Mutations in a nanobody designed against an Hsp90 ATPase activator homologue

The target is an Activator of Hsp90 ATPase homologue 1/2-like C-terminal domain-containing protein from Alphaproteobacteria, possibly a single domain of it: MSFDPATDLELTRRFAAAPATVWRCLTEPALIERWFAPRPVVTRDVSLDLRPGGSFRSVMDVPGHGEMPGHGCVLEVDPGRRLVWTDLMRGGWHPNAGSFGFTAVLTLEPEGEGTLYRAQALHRSQEQRAGHEKMGFHEGWGAAADQLGELAASL

The starting binder is a nanobody (VHH), numbered sequentially rather than by an antibody scheme: QVQLVESGGGLVQTGGSLRLSCAASGRTGNILVIGWFRQAPGKEREFVSSILWAYESTFYANSVKGRFTISRDNAKNTVYLQMNSLKAEDTAVYYCAAIRIKTNPDDTSVDFDYWGQGTQVTVSS

Structure prediction before any mutation:
Amino acid sequence: MSFDPATDLELTRRFAAAPATVWRCLTEPALIERWFAPRPVVTRDVSLDLRPGGSFRSVMDVPGHGEMPGHGCVLEVDPGRRLVWTDLMRGGWHPNAGSFGFTAVLTLEPEGEGTLYRAQALHRSQEQRAGHEKMGFHEGWGAAADQLGELAASL
Amino acid sequence: QVQLVESGGGLVQTGGSLRLSCAASGRTGNILVIGWFRQAPGKEREFVSSILWAYESTFYANSVKGRFTISRDNAKNTVYLQMNSLKAEDTAVYYCAAIRIKTNPDDTSVDFDYWGQGTQVTVSS
């Protein structure tokens, strides 16, 4: 896939859990709710139609301080290996006007008995990449990734 | 560590406007929420408004809805509180505060972790 360091951000993590277990955490709505946003943000009302063009809905909520509904679109599914989705579209391939505007590429590779997890955020421009990094991509997506590994290890 | 510095306080007439700024510095990537609180003499500190740092979702106390607007400037790591139609009861020290990402699994609190020193707002008739 076409990662461009000028416009895109990435992180990696090594998980003890096997790729199949991590895949469950990426794709089962009840499990997504347990890792998707950094503590103490609550992720709720997740629904995921796991196919190209499928809807991905969630609500990120900080109790007493606001919520952010999300509605994205699945672009690619390679079971146990890769999930690609975007907030630029809502389910059914319809354009989505009110979003931050990125594509997420999540990949799982076997590494011994565990998993090498890679998360990439693809942006429209160098300016958007710089803004996302300044707003805390590494902190936020990193915390979510750590929570993902933690959850997967508990299953 | 995150440091928060308020500015823009002062004396203003009833019906007037004032804009407060909250400048964040340090490890600002950990910020989830910036909020404004105020404390009038002899009263308890009360919530005014908050904004989700990354998503610009906002929340307001009922007493300020329609009069106050919270916003952010990502380039400057700054949150603003625009206060319009000011009333005598808006007189207070205004504090900026932040909620950060929690890395400890046992810490699920939504308490504000970092606080500024405060800026005085005085509304006179």
């Amino acid at each position: 896939m076409s990662f461009d360091p000028a416009t895109d951000l990435e992180l990696t993590r090594r998980f003890a859990a096997a790729p199949a277990t991590v895949w469950r955490c990426l794709t089962e709505p009840a499990l997504i709710e347990r890792w998707f946003a950094p503590r103490p943000v609550v992720t709720r009302d997740v629904s995921l139609d796991l196919r190209p063009g499928g809807s991905f809905r969630s609500v990120m909520d900080v109790p007493g301080h606001g919520e952010m509904p999300g509605h994205g679109c699945v672009l690619e599914v390679d079971p146990g290996r890769r999930l690609v989705w975007t907030d630029l579209m809502r389910g059914g391939w319809h354009p989505n006007a009110g979003s931050f505007g990125f594509t997420a590429v999540l990949t799982l590779e076997p590494e011994g008995e565990g998993t090498l997890y890679r998360a990439q955020a693809l942006h429209r421009s160098q300016e958007q990449r710089a803004g996302h990094e300044k707003m805390g991509f590494h902190e936020g997506w990193g915390a979510a990734a750590d929570q993902l590994g933690e959850l997967a290890a508990s299953l | 560590q995150v440091q928060l510095v308020e500015s823009g306080g002062g004396l203003v007439q009833t019906g007037g406007s004032l804009r407060l700024s909250c400048a964040a510095s340090g490890r600002t990537g950990n910020i989830l929420v910036i909020g404004w609180f105020r404390q009038a003499p002899g009263k308890e500190r009360e919530f005014v408004s908050s904004i989700l740092w990354a998503y610009e979702s906002t929340f307001y106390a009922n007493s300020v809805k329609g009069r106050f607007t919270i916003s952010r400037d990502n380039a400057k790591n700054t949150v603003y509180l625009q206060m319009n139609s000011l009333k005598a009861e808006d007189t207070a020290v205004y504090y900026c505060a932040a909620i950060r990402i929690k890395t400890n699994p046992d810490d699920t609190s939504v308490d504000f972790d970092y606080w500024g020193q405060g800026t005085q707002v005085t509304v006179s008739s």

The site comprises a target loop from Pro38 to Val41, a largely strand segment carrying Val62, His65 and Met68, and a helical region including Lys134, Met135 and Glu139. Initially, binder Leu32, Ile99, Lys102 and Val110 gather around target Pro40, while Val33, Phe47, Ser50, Phe59 and Phe112 surround target His65. All structures and binding outcomes here are computed, and none has been tested experimentally. Each candidate is compared with the parent, the best design up to that point. Mutations always refer to the binder.

Predicted binding strength for S50T+K102W is far lower than for the parent. In CDR2, Ser50 hydrogen-bonds to target His65, whereas the branched Thr50 only grazes it, and binder Phe59 loses target Gly64. In CDR3, Trp102 keeps the lysine's backbone hydrogen bond to target Arg39 and its packing on Arg39 and Pro40. The lost His65 bond is a plausible cause, though neither mutation is tested alone.

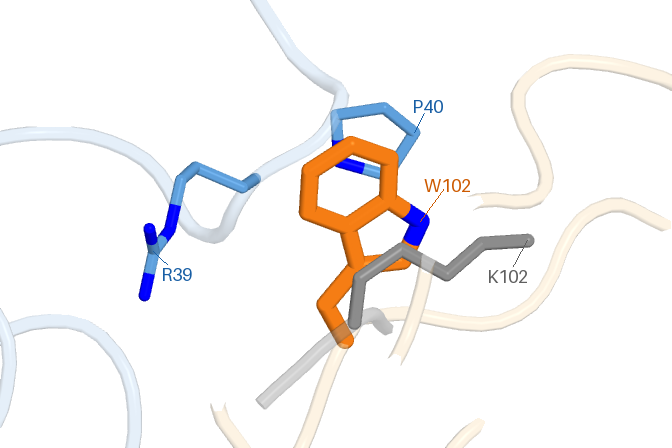
K102W beside target Arg39 and Pro40, with the old side chain in gray, the new one in orange and target residues in blue. Throughout, dashed lines are the polar contacts of just the one model drawn; the discussion ignores those that don't recur across predictions.

The G29A variant is predicted to bind the target worse. Gly29 in CDR1 lightly brushes target Met135, Gly136 and Glu139, and the added methyl group brings packing on Glu139. That contact does not explain the decline, which may reflect a need for glycine's small size or backbone freedom.

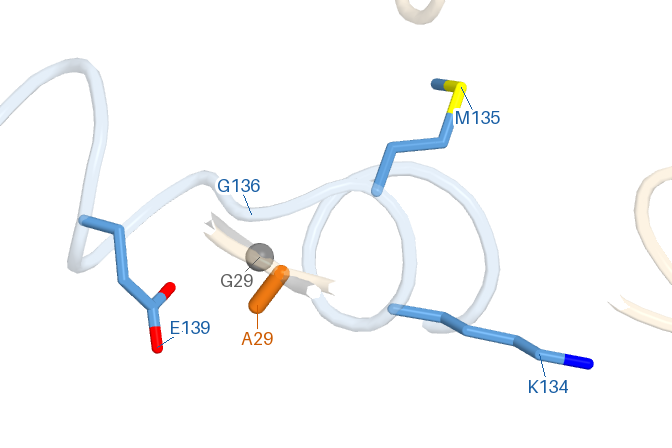
G29A with target Lys134, Met135, Gly136 and Glu139.

In short, the prediction for G29Y+L32F+I101W is much worse. No reliable binding pose emerges. In the parent, Leu32 in CDR1 rests on target Pro40 and Val41, and Ile101 in CDR3 on Pro38 and Glu139. Aromatic rings at both positions and in place of Gly29 may overcrowd this side of the interface.

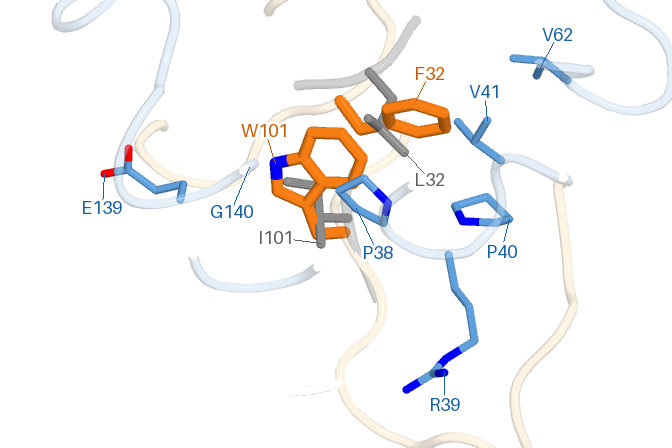
I101W and L32F with target Pro38 to Val41, Val62, Glu139 and Gly140.

Relative to the parent, I101Y+K102W+F112N gives a far poorer predicted binder. The complex cannot be modelled with confidence. These CDR3 mutations enlarge the residues facing target Pro38 to Pro40 and remove the ring lying against His65. Ile101 again becomes aromatic, but its share of the loss is unknown.

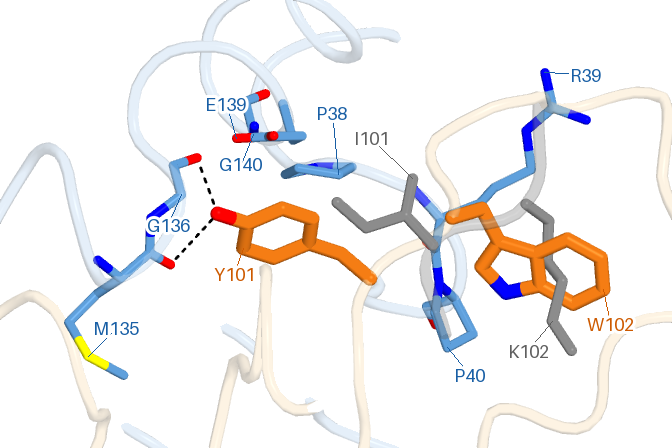
I101Y and K102W with target Pro38 to Pro40, Met135 and Glu139.

The computed consequence of L32K+S109D is greatly weakened binding. The pose is again uncertain. Leu32 covers target Pro40 and Val41, and Ser109 in CDR3 skims Pro40, so both mutations put charge beside a nonpolar patch, where shedding water would probably be costly.

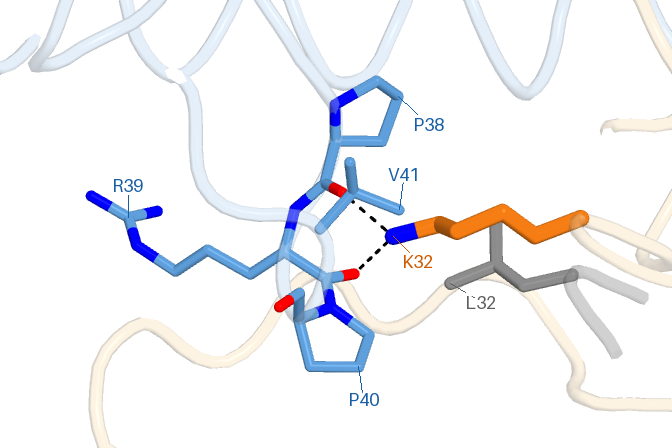
L32K with target Pro38, Arg39, Pro40 and Val41.

Predicted binding strength for K102R+N104E is higher than for the parent. Arg102 preserves the backbone bond to target Arg39 and the packing on Arg39 and Pro40, while Glu104, like the asparagine, hardly reaches Arg39. Elsewhere, binder Leu32 gains target Val62 and binder Ser57 gains Met68. Glu104 could complement the charge of Arg39, but no salt bridge appears, and the gain belongs to the pair. Both mutations are carried forward.

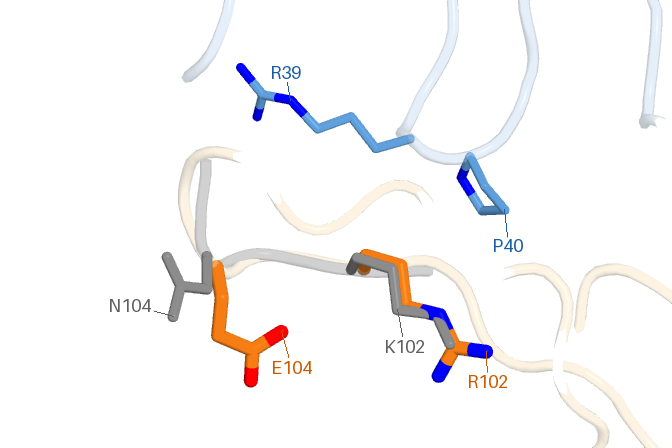
K102R and N104E with target Arg39 and Pro40.

The Y55F variant is expected to bind about as well as the parent. Either ring at this CDR2 position lies against target Met68, suggesting that the hydroxyl adds little in this parent. Tyr55 stays.

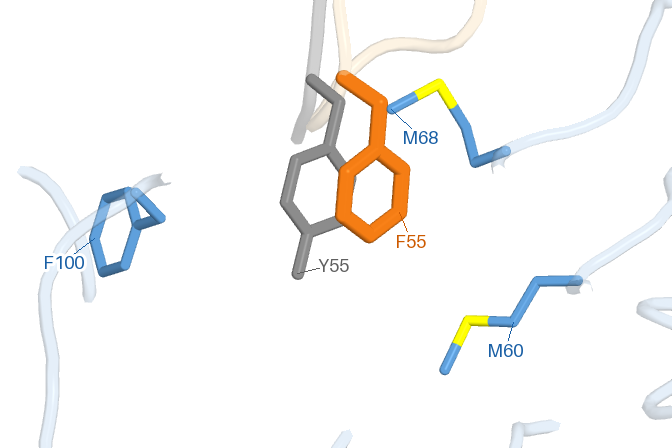
Y55F with target Met60, Met68 and Phe100.

In a word, the prediction for F112T is better. Phe112 packs against target His65, whereas Thr112 makes no persistent target contact. Binder Phe59 gains target Val62 and Glu67, while Leu32 and Leu52 lose Val62. Removing the large ring may let the binder settle differently around the His65 segment. Thr112 joins the parent.

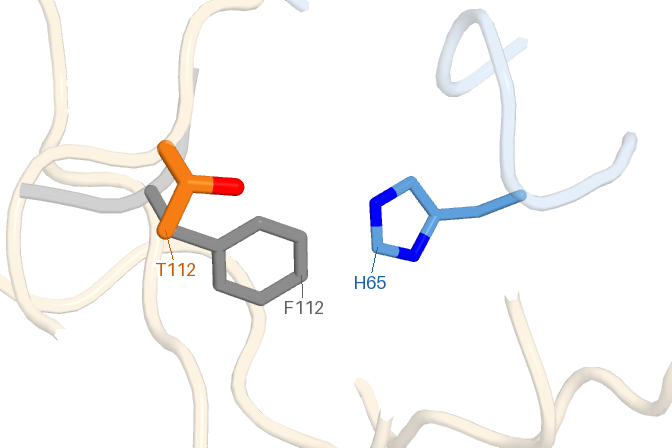
F112T with target His65.

Relative to the parent, L52Y+W53L makes a much poorer predicted binder. In CDR2, Tyr52 retains the leucine's contact with target Met68, but Leu53 scarcely reaches Met135, on which Trp53 packs. The pose shifts, breaking the Ser50 bond to target His65 and the hydrogen bond and packing that Tyr55 by now makes with target His132. Added bulk at 52, lost surface at 53, or both could be responsible.

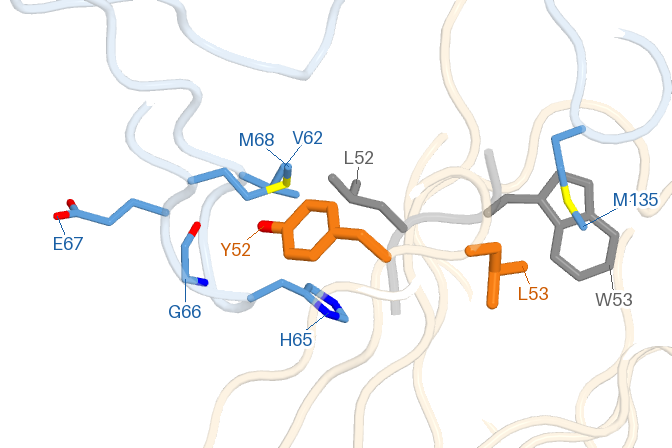
L52Y and W53L with target Val62, His65 to Met68 and Met135.

The modelled consequence of L32M+S50R is sharply weakened binding. Met32 holds target Val41 but loses Pro40. Arg50 bonds to the His65 backbone and extends to Met68, yet binder Phe47, Ser57 and Phe59 lose target His65, Met68 and Val62, respectively. The long arginine may displace its neighbours, although its effect cannot be separated from that of Met32.

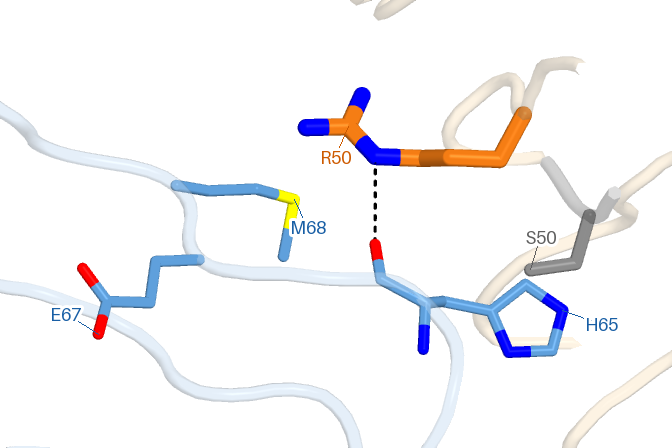
S50R with target His65, Glu67 and Met68.

Predicted binding strength for T108S is about level with the parent. Both side chains at this CDR3 position only skirt target Arg39 and Pro40, so the methyl group seems dispensable. Thr108 is retained.

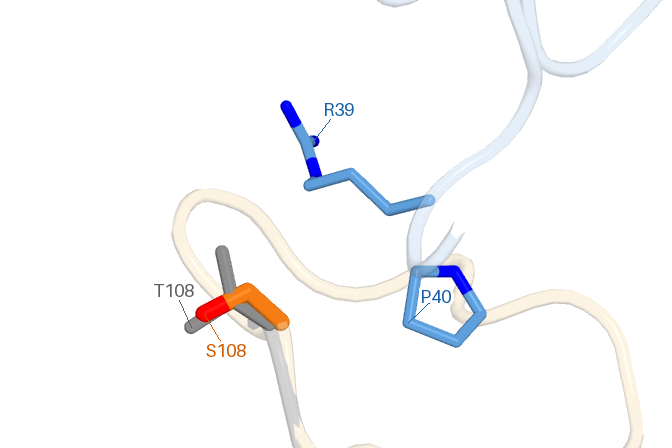
T108S with target Arg39 and Pro40.

The N30S+A97D+D111E variant is predicted to bind the target better. Ala97 in CDR3 has no stable target contact, but Asp97 packs on and hydrogen-bonds to His65, a natural pairing of carboxylate and imidazole. Ser30 gives up a faint contact with target Glu139, and residue 111 stays out of the interface. The Ser50 bond moves to the His65 backbone, and binder Phe37 gains His65 as Phe59 loses it. Asp97 is the likeliest contributor, though it is not isolated. All three mutations are kept.

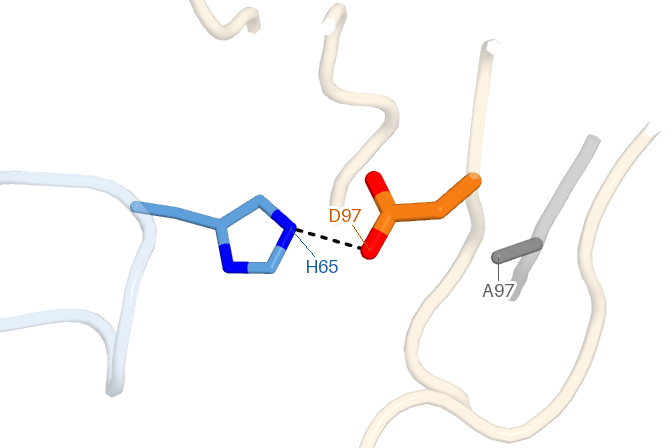
A97D with target His65.

In short, the prediction for G35I is far worse. Gly35, at the end of CDR1, lies just within reach of target His65, and isoleucine there leaves no dependable pose. A branched side chain probably fills space that the histidine needs.

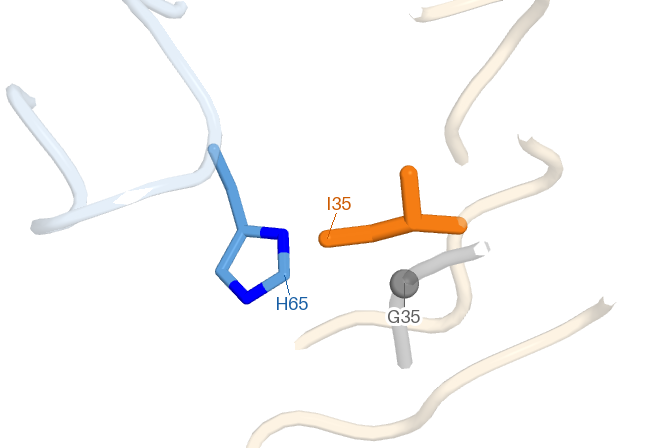
G35I with target His65.

Relative to the parent, Y55Q+S57V yields a poorer predicted binder. Tyr55 now packs on target Phe100 and His132 and hydrogen-bonds to His132 and Trp141, whereas Gln55 merely brushes Phe100. Val57 preserves the serine's contact with target Met68. Given the earlier tolerance of phenylalanine, losing the ring is a likely cause, although the hydroxyl may matter more in this parent.

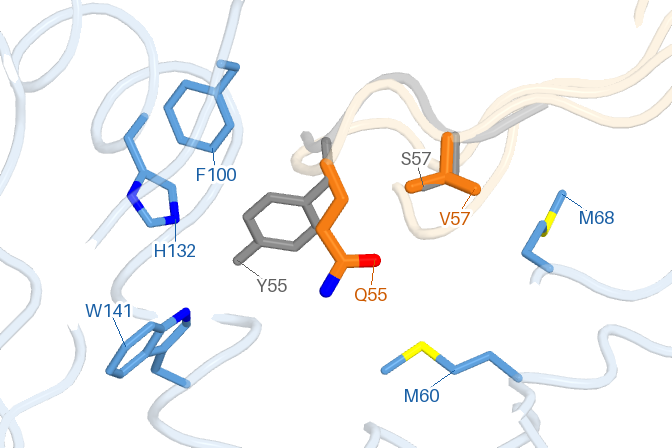
Y55Q and S57V with target Met60, Met68, Phe100, His132 and Trp141.

The expected consequence of G35N+S57I+I99L is greatly weakened binding. No trustworthy pose is obtained. In the parent, Ser57 meets target Met68, and Ile99 in CDR3 bridges Pro40 and His65. Either change could contribute, but the result with G35I suggests that crowding at position 35 may suffice.

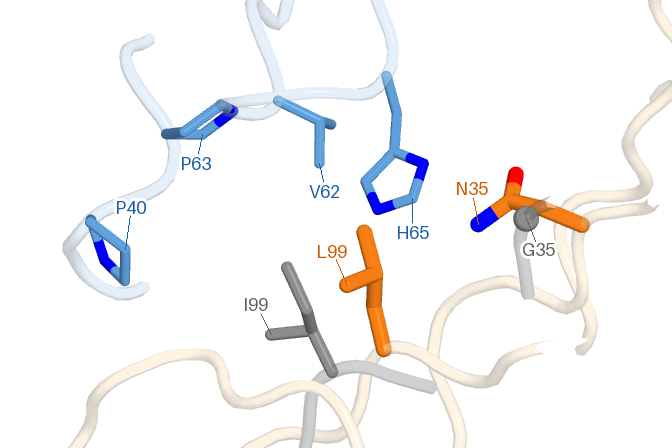
I99L and G35N with target Pro40, Val62, Pro63 and His65.

Predicted binding strength for A54G+D97G is far lower than for the parent. Gly54 in CDR2 loses the alanine's light touch on target Phe100, and Gly97 loses both the bond to His65 and the packing on it. Binder Val33 and Phe37 also leave His65, and Leu32 slips from Pro40 to Pro38, although Ser50 regains its earlier His65 bond. This supports a role for Asp97, but two new glycines could also loosen the backbone.

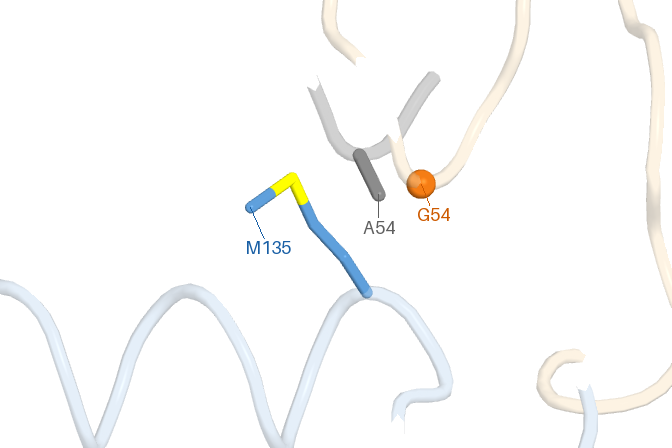
A54G with target Met135.

The best design overall carries N30S+A97D+K102R+N104E+D111E+F112T, has a confidently modelled interface and is predicted to bind far better than the start: QVQLVESGGGLVQTGGSLRLSCAASGRTGSILVIGWFRQAPGKEREFVSSILWAYESTFYANSVKGRFTISRDNAKNTVYLQMNSLKAEDTAVYYCDAIRIRTEPDDTSVETDYWGQGTQVTVSS

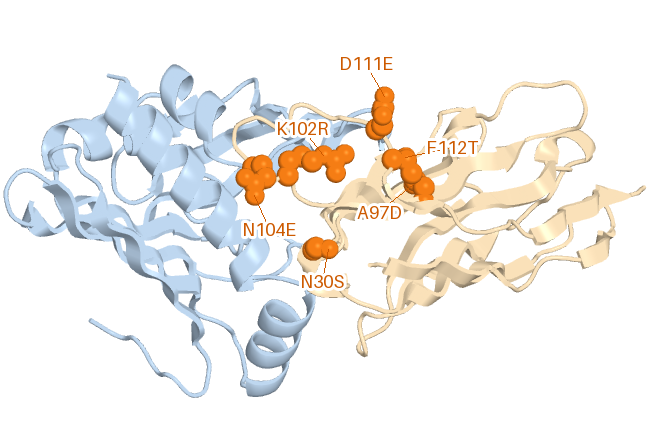
The whole final complex, with the target in pale blue, the binder in pale orange and side chains differing from the start as orange spheres.

The predictions favor a binder that encloses target His65 without crowding it. Asp97 and Ser50 supply hydrogen bonds, Val33, Phe37, Phe47 and Ile99 supply nonpolar walls, glycine at 35 leaves room, and threonine is preferred to phenylalanine at 112. At the target's Pro38 to Val41 loop, they favor aliphatic Leu32, Ile99 and Ile101, with Arg102 packing alongside and bonding through its backbone to Arg39. In CDR2, Leu52 and Ser57 cover target Met68, Trp53 covers Met135, and an aromatic residue at 55 suits Phe100 and His132.

The modelled results argue against any side chain at 29 or 35. Less firmly, because the mutations come in combinations, they argue against larger residues at 50, aromatic rings at 101, charged or aromatic residues at 32, and loss of Trp53 or Asp97. Throughout, an added contact is no guarantee of better predicted binding, and making room can help.